Scientist: The target is a probable bacterial S-methyl-5'-thioinosine phosphorylase.

Target sequence: MLGVIGGTGLSQIKGFEPAGHNHVATPFCETKIEVELLQHRGCKIAFLRRHGGKHTIPPHKVNYQANIWALHKLGVDKIVGVNAVGSINEKLVPGCLAVPDQIIDYTHGRAATYFEETLKTVVHIDFTRPFAETLRLALLDSANITNVKSSDNRLVMNGGVYGCTQGPRLETAAEVNKYKRDGCDLLGMTAMPEAVLARELQIDYALLALSVNWAAGQFEGEISMDDISKVVGNSKDFVTDLLRALVEKYGEC

Starting minibinder: VKLNKKQKKFLKEFKKKYPEFMPEDDGNPAANRATMSGVGVILKKRYGEDGKKIHEYLEDEYKKRNQ

Here is the predicted structure of the unmutated complex.
């Protein structure tokens, strides 16, 4: 089953029929994780709000261990994370999307492995390619299908380096210049440890990144939360249409 | 690993409260290992050294089933 983790760029998913509502107990959280079951043409998806039902959990306080495990418990074996990002790459204009193929992790203090307690052996996983290539290609194909069907055509950039920053404050212009020199194309706060925890559970993970602003100092002026909200509002139908196309062509029915 | 009477009582209590953490045959070995790690943290927090013994017991039972 496909799972979708919604963030700032997708706090609700419309155009899918309700198919249930689950509160999943996990060994990683005392409270249950809320997951919506949705369907389209008989294909089910699990939808989880990364920041909680009221969007109140900041990126460094999200319980990524509980979220990924809860999706696993419901039979999810493929996850699309939906993120809002700030652009460094000049081709990634706000309102456009990216399907990144690499990560640089700048976060700290997050629970970034399931294997915290000794179970007699240390677990090392390969993370050379942090995203599942088959799922990335499915996203890119679904983006093409959406663009063919829609008058709202958007660039969906194939690849790019996602710089995962700690947050919750936005980056300084000097920090962004550092991340640009490191090779980052876009900046967000939530791809790690989400991607690595999915890999630890052998769940295919890919990211659909919505550019909502230019990263600090990459454009004249201050970053406006009202402008970000407008980009999100204008983009959610495209994101939803892309996810429907993904489910129609690649969904398990 | 063998559990004493007190530890067996704690394991029974734990299984009753968290039955969804006990199925070992869900077909994903990495997920089972992650679950065992998370269960180990809860058991140690809840039962201290008895919880650590219970965790070792459960780990041994999982290994026996997956040989």
């Amino acid at each position: 089953m496909l799972g979708v983790i919604g963030g700032t760029g997708l706090s609700q998913i419309k155009g899918f029929e309700p198919a249930g509502h689950n509160h999943v107990a996990t060994p990683f959280c005392e409270t249950k994780i809320e997951v919506e079951l949705l369907q389209h043409r008989g294909c089910k998806i699990a939808f989880l709000r990364r920041h909680g039902g009221k969007h109140t959990i900041p990126p460094h306080k999200v319980n990524y261990q509980a979220n990924i495990w809860a999706l696993h418990k419901l039979g999810v074996d493929k996850i699309v994370g939906v993120n809002a990002v700030g652009s460094i790459n000049e081709k990634l204009v706000p309102g456009c999307l990216a399907v990144p193929d690499q990560i640089i992790d700048y976060t700290h203090g997050r629970a970034a492995t399931y294997f915290e307690e000794t179970l007699k052996t240390v677990v090392h996983i390969d993370f050379t390619r942090p995203f599942a290539e088959t799922l990335r290609l499915a996203l890119l194909d679904s983006a093409n299908i959406t663009n063919v069907k829609s008058s709202d055509n958007r660039l969906v950039m194939n690849g790019g380096v996602y710089g995962c920053t700690q947050g919750p404050r936005l980056e300084t212009a000097a920090e962004v210049n550092k991340y640009k020199r490191d090779g980052c194309d876009l900046l967000g706060m939530t791809a790690m440890p989400e991607a690595v925890l999915a890999r630890e559970l052998q769940i295919d993970y890919a990211l659909l990144a919505l550019s909502v602003n230019w990263a600090a100092g990459q454009f004249e002026g201050e970053i406006s939360m009202d402008d970000i909200s407008k980009v999100v509002g204008n983009s959610k139908d495209f994101v939803t249409d892309l996810l429907r196309a993904l489910v129609e062509k690649y969904g398990e029915c | 690993v063998k559990l004493n009477k007190k530890q067996k009582k704690f394991l029974k209590e734990f299984k009753k409260k968290y039955p969804e953490f006990m199925p070992e045959d869900d077909g994903n070995p990495a997920a089972n290992r992650a679950t065992m790690s998370g269960v180990g943290v809860i058991l140690k927090k809840r039962y201290g050294e008895d919880g650590k013994k219970i965790h070792e017991y459960l780990e041994d039972e999982y290994k026996k089933r997956n040989q």

Colleague: All structures and outcomes here are computed predictions about the interface, not measurements.

Scientist: Binder Arg33 touches target Phe115 and Val123 and hydrogen-bonds to Thr121, while binder Gly38 grazes target Pro27 and Phe28. Should I expect Arg33→Glu with Gly38→Asn to boost binding?

Colleague: No, expect a steep decline. No reliable binding arrangement emerges. Glutamate probably cannot replace arginine's hydrogen bonds, and asparagine may crowd the target loop. The starting design remains the baseline.

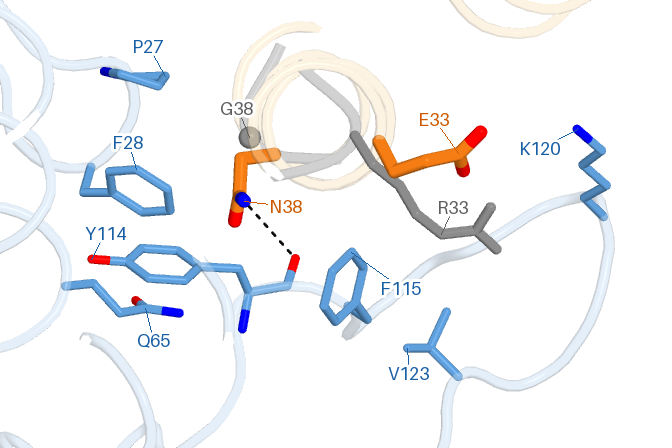
Arg33→Glu and Gly38→Asn, with old side chains gray, new ones orange, and target residues including Pro27, Phe28, Phe115 and Val123 blue. These views use one predicted model apiece and draw its polar contacts as dashes; only those that persist from model to model count as bonds in the text.

Scientist: Binder Phe21 rests against target Ala25, Thr26, Pro27 and Trp69, and binder Lys45 forms a salt bridge with target Glu30. Is Phe21→Arg with Lys45→Gly an improvement or a regression?

Colleague: A large predicted regression. The binder's placement becomes uncertain, plausibly because a charge enters a hydrophobic patch while a salt bridge disappears.

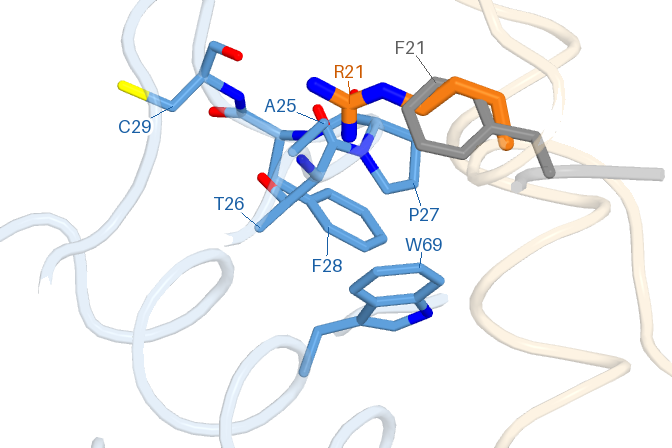
Phe21→Arg, overlaid on the baseline pose, near target Ala25, Thr26, Pro27 and Trp69.

Scientist: Binder Glu20 touches target Ala25 and hydrogen-bonds through its backbone to target Lys73. Binder Asn28 bonds to target Leu201's backbone. What would Glu20→Ser with Asn28→Val do to binding?

Colleague: It is predicted to weaken it greatly, leaving no dependable complex. Valine's side chain cannot donate asparagine's hydrogen bond, which may contribute.

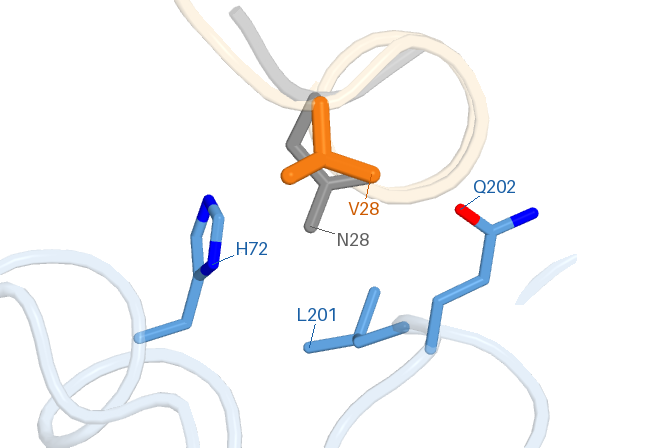
Asn28→Val beside target His72, Leu201 and Gln202.

Scientist: Binder Ala34 lies against target Tyr114 and Phe115, and binder Val41 against target Glu117. True or false: the Ala34→Met, Val41→Leu variant binds less tightly than the baseline.

Colleague: True, it is modelled to bind far less tightly, with no trustworthy placement. Both side chains grow, so they may hold the binder's second helix off the target.

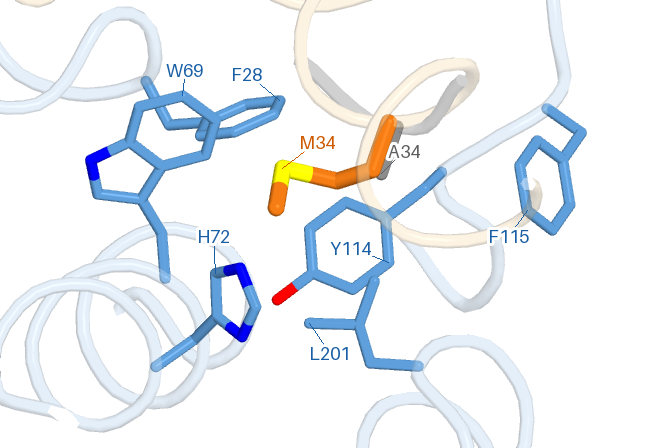
Ala34→Met among target Trp69, Tyr114 and Phe115.

Scientist: Binder Val41 touches target Glu117, and binder Lys63 sits near target Lys120. Should I expect Val41→Gly with Lys63→Asp to boost binding?

Colleague: Yes, a boost is predicted, and this variant becomes the baseline. Asp63 forms a salt bridge with target Lys120, Gly41 only skims target Glu117, and binder Arg33 loses contacts. Turning repulsion into attraction is the likeliest explanation, though neither substitution is tested alone.

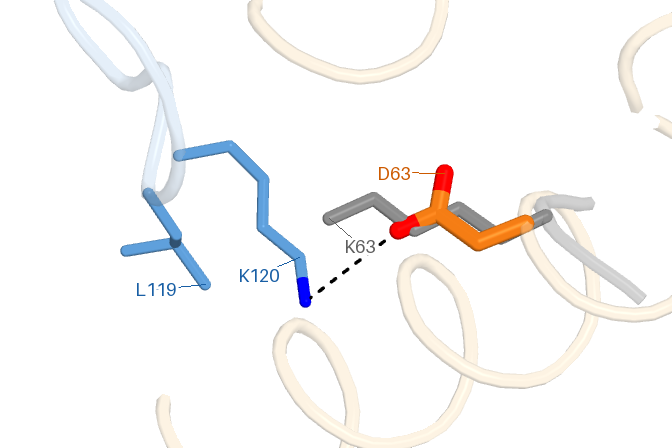
Lys63→Asp beside target Leu119 and Lys120.

Scientist: Binder Gly38 lightly contacts target Pro27 and Phe28, and binder Lys44 just reaches target Glu117. Is Gly38→Phe with Lys44→Arg an improvement or a regression?

Colleague: A severe regression is expected. Phe38 settles against target Pro27 and Phe28, and Arg44 forms a salt bridge with target Glu117. However, binder Glu20 and Thr35 lose their hydrogen bonds to target Lys73 and Trp69, and binder Phe21 leaves target Ala25. Bulk at position 38 may pry the neighbouring interface apart.

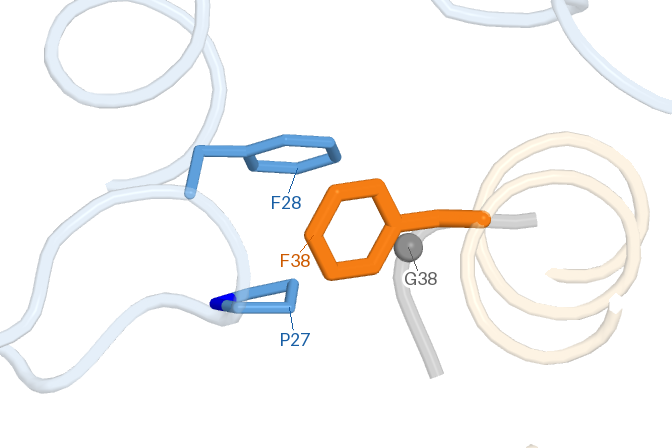
Gly38→Phe beside target Pro27 and Phe28.

Scientist: Binder Glu24 brushes target Lys73, and binder Ile42 leans on target Pro27. What, if anything, would Glu24→Phe with Ile42→Leu do to binding?

Colleague: It is expected to strengthen it, so both join the baseline. Leu42 still meets target Pro27, while Phe24 finds no lasting partner. Binder Asp26 and Asn28 gain contact with target His72, Asp26 with a hydrogen bond, though binder Ala34 and Ser37 lose some contact. The benefit may be indirect, through a shift in the binder's loop.

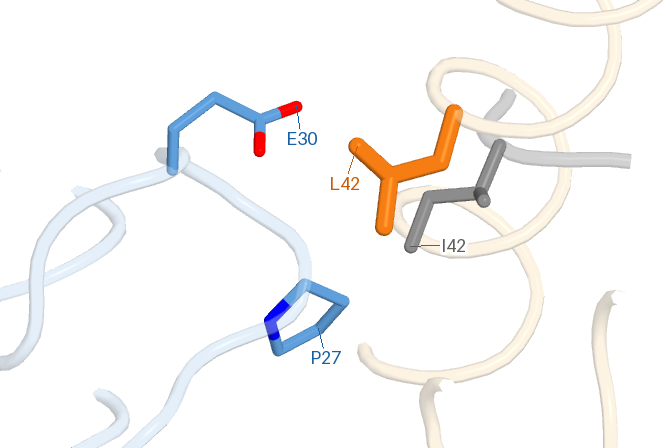
Ile42→Leu near target Pro27 and Glu30.

Scientist: Binder Glu20 touches target Ala25, and binder Phe21 spans target Ala25 to Pro27 and Trp69. True or false: Glu20→Asp with Phe21→His loosens binding.

Colleague: True, looser binding is predicted. Asp20 leaves target Ala25 and only grazes Lys73. His21 hydrogen-bonds to target Thr26's backbone but loses Trp69, suggesting that a polar bond is a poor exchange for aromatic packing here.

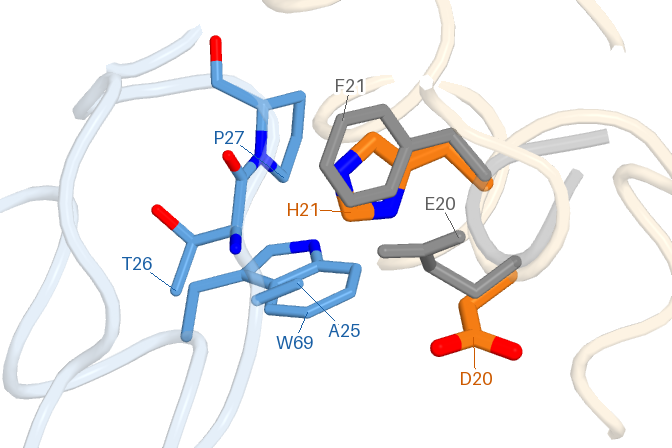
Phe21→His and Glu20→Asp near target Ala25, Thr26, Pro27 and Trp69.

Scientist: Binder Ala31 contacts target His72, while binder Glu49, in the third helix, has no consistent target partner. Should I expect Ala31→Ile with Glu49→Lys to boost binding?

Colleague: No, expect about the same, so the baseline stays. Lys49 also lacks a partner. Ile31 adds target Leu201, but binder Asp26 and Asn28 stop packing against target His72, perhaps cancelling the gain.

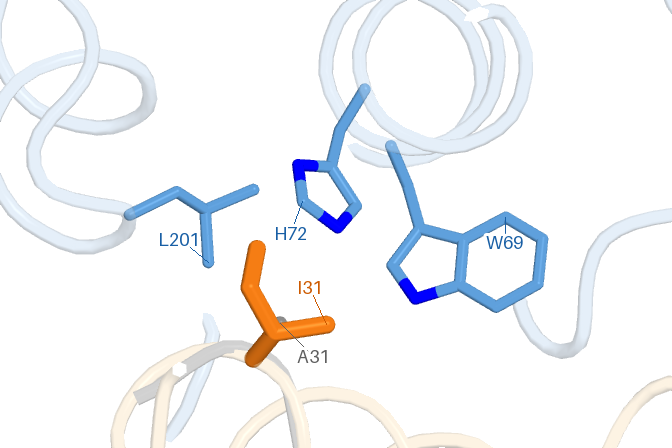
Ala31→Ile among target Trp69, His72 and Leu201.

Scientist: Binder Phe21 covers target Ala25 to Pro27 and Trp69, and binder Arg33 now rests on target Phe115. Is Phe21→Val with Arg33→Leu an improvement or a regression?

Colleague: A predicted regression. Leu33 keeps target Phe115, while Val21 holds the rest of its patch but loses target Ala25. Valine may be too small, although removing arginine could also matter.

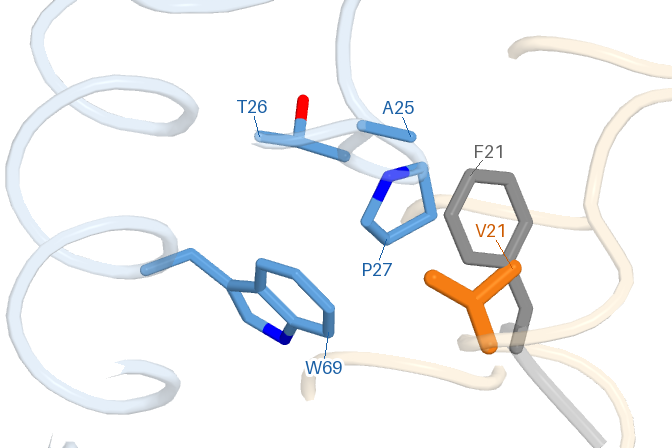
Phe21→Val beside target Ala25, Thr26, Pro27 and Trp69.

Scientist: Binder Val39 skims target Pro27, and binder His55 lies against target Glu117. What would you expect from Val39→Glu with His55→Lys?

Colleague: Much weaker predicted binding. Glu39 makes only faint contact with target Pro27, as does Lys55 with target Thr118. Binder Asp60 loses its salt bridge to target Lys120, and binder Asp26 its packing against target His72. The new charges may disturb how the helices sit.

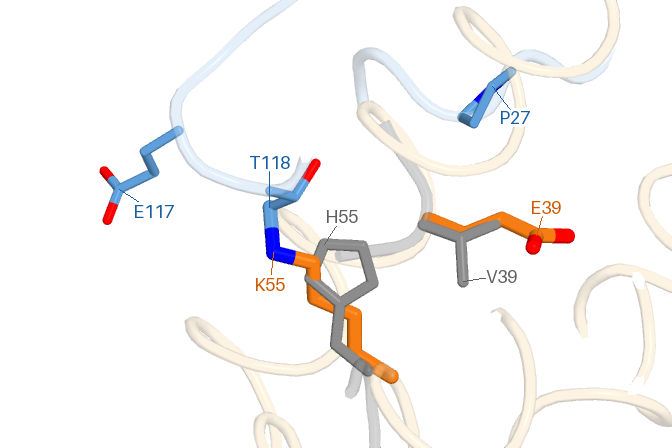
His55→Lys and Val39→Glu with target Pro27, Glu117 and Thr118.

Scientist: Binder Asn28 touches target His72 and bonds to Leu201's backbone. Binder Ser37 bonds to the backbones of target Tyr114 and Glu117. True or false: the Asn28→Tyr, Ser37→Leu variant binds less tightly.

Colleague: True, far less tightly in the prediction, and its position is unresolved. These bulkier residues probably cannot reproduce the close hydrogen bonds that short polar side chains make to the target backbone.

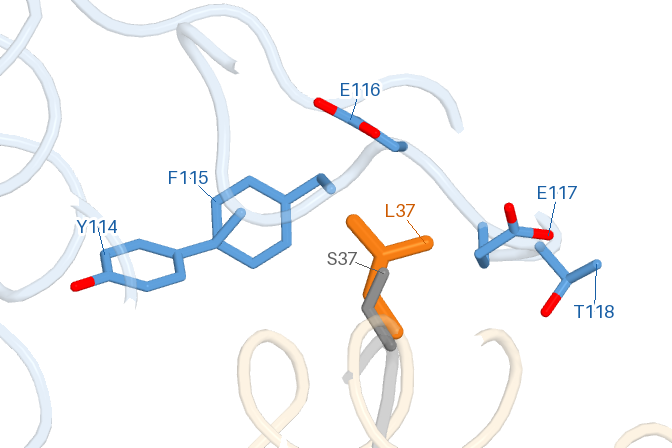
Ser37→Leu, overlaid on the baseline pose, beside target Tyr114 through Thr118.

Scientist: Binder Glu20 meets target Ala25, and binder Ala30 hardly reaches target Phe115, Glu200, Leu201 and Gln202. Should I expect Glu20→Asp with Ala30→Gln to boost binding?

Colleague: No, expect little change, and neither is kept. Asp20's backbone bonds to target Lys73. Gln30 contacts target Phe115 and Glu200, bonding to the latter's backbone, while binder Asn28 trades target His72 for Gln202. The new bonds may merely repay the cost of displacing water.

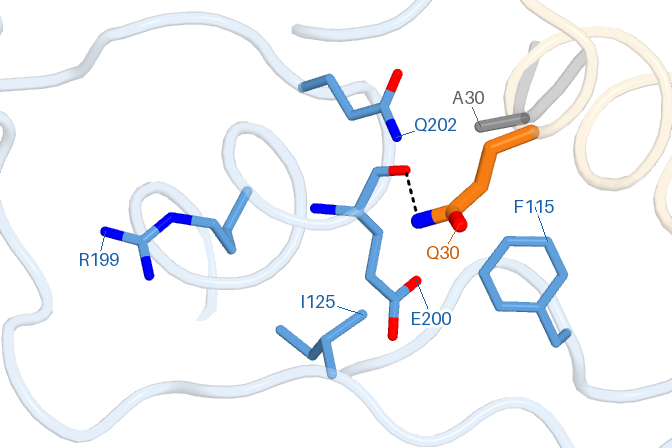
Ala30→Gln near target Phe115, Glu200 and Gln202.

Scientist: Binder His55 touches target Glu117, and binder Glu59 brushes target Glu117 to Leu119. Is His55→Thr with Glu59→Asn an improvement or a regression?

Colleague: Neither; it is predicted to perform on par, and the baseline stands. Thr55 rests against target Thr118, and Asn59 bonds to that residue's backbone. This loop seems to accept alternative neutral, polar partners.

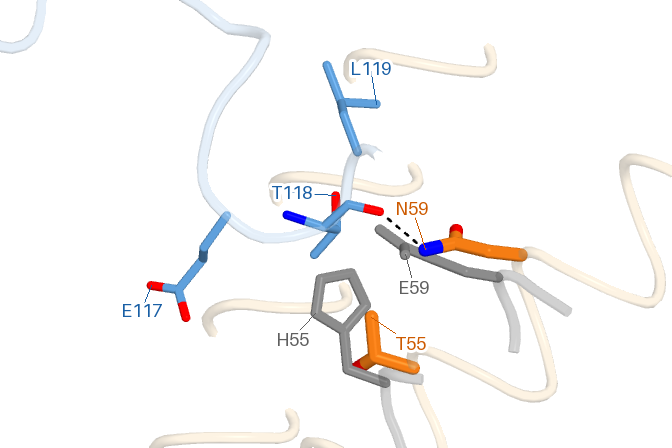
Glu59→Asn and His55→Thr beside target Glu117, Thr118 and Leu119.

Scientist: Binder Ala31 contacts target His72, and binder Leu42 contacts target Pro27. What would Ala31→Val with Leu42→Ile do to binding?

Colleague: It is predicted to strengthen it, and both are kept. Val31 reaches target His72 and Leu201, and the restored Ile42 stays on target Pro27. Binder Asn28 leaves target His72, but binder Asp26 keeps the packing it loses in the Ile31 variant. Valine may fill the space with less crowding, though Ile42 could contribute.

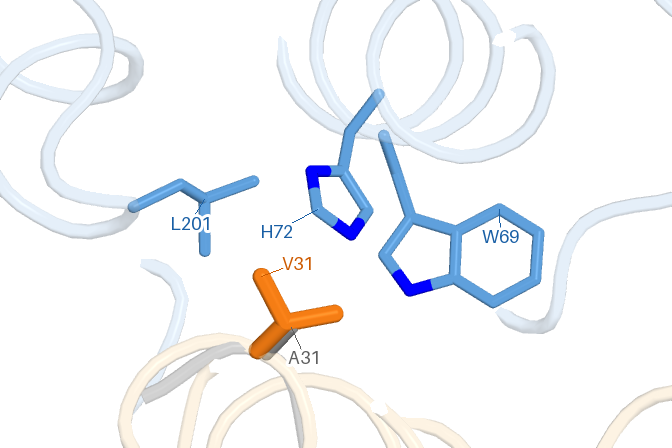
Ala31→Val among target Trp69, His72 and Leu201.

Scientist: Which design is best overall?

Colleague: That variant, which is predicted to bind far better than the start. It carries Glu24→Phe, Ala31→Val, Val41→Gly and Lys63→Asp.

Final sequence: VKLNKKQKKFLKEFKKKYPEFMPFDDGNPAVNRATMSGVGGILKKRYGEDGKKIHEYLEDEYDKRNQ

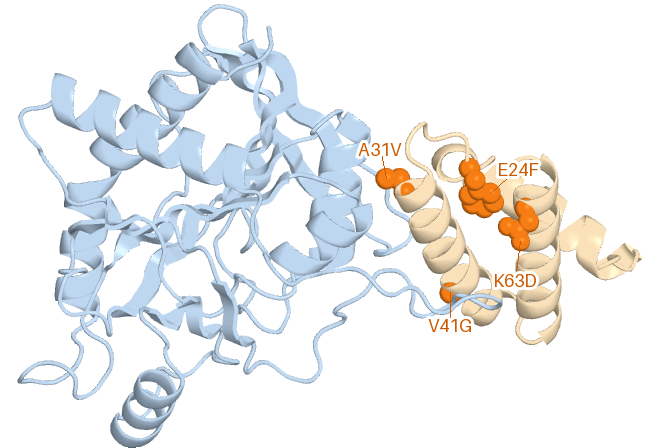
The final complex, with the target pale blue, the binder pale orange, and side chains differing from the start as orange spheres.

Scientist: What does this target want from a binder?

Colleague: For packing, the predictions favor phenylalanine at binder position 21 against target Pro27 and Trp69, valine at 31 against target His72 and Leu201, and a branched hydrophobic residue at 42 on target Pro27.

They favor short polar side chains for hydrogen bonds: binder Asp26 to target His72, Thr35 to target Trp69, and Asn28 and Ser37 to the target backbone. Charges are best matched, with binder Asp60 and Asp63 facing target Lys120 and binder Lys45 facing target Glu30. Binder positions 30 and 59 appear more tolerant.

The predictions discourage bulk at binder positions 28, 34, 37 and 38, smaller or polar residues at 21, acids at 33 and 39, and lysine at 55 and 63. Because the substitutions come in pairs, each preference remains an inference.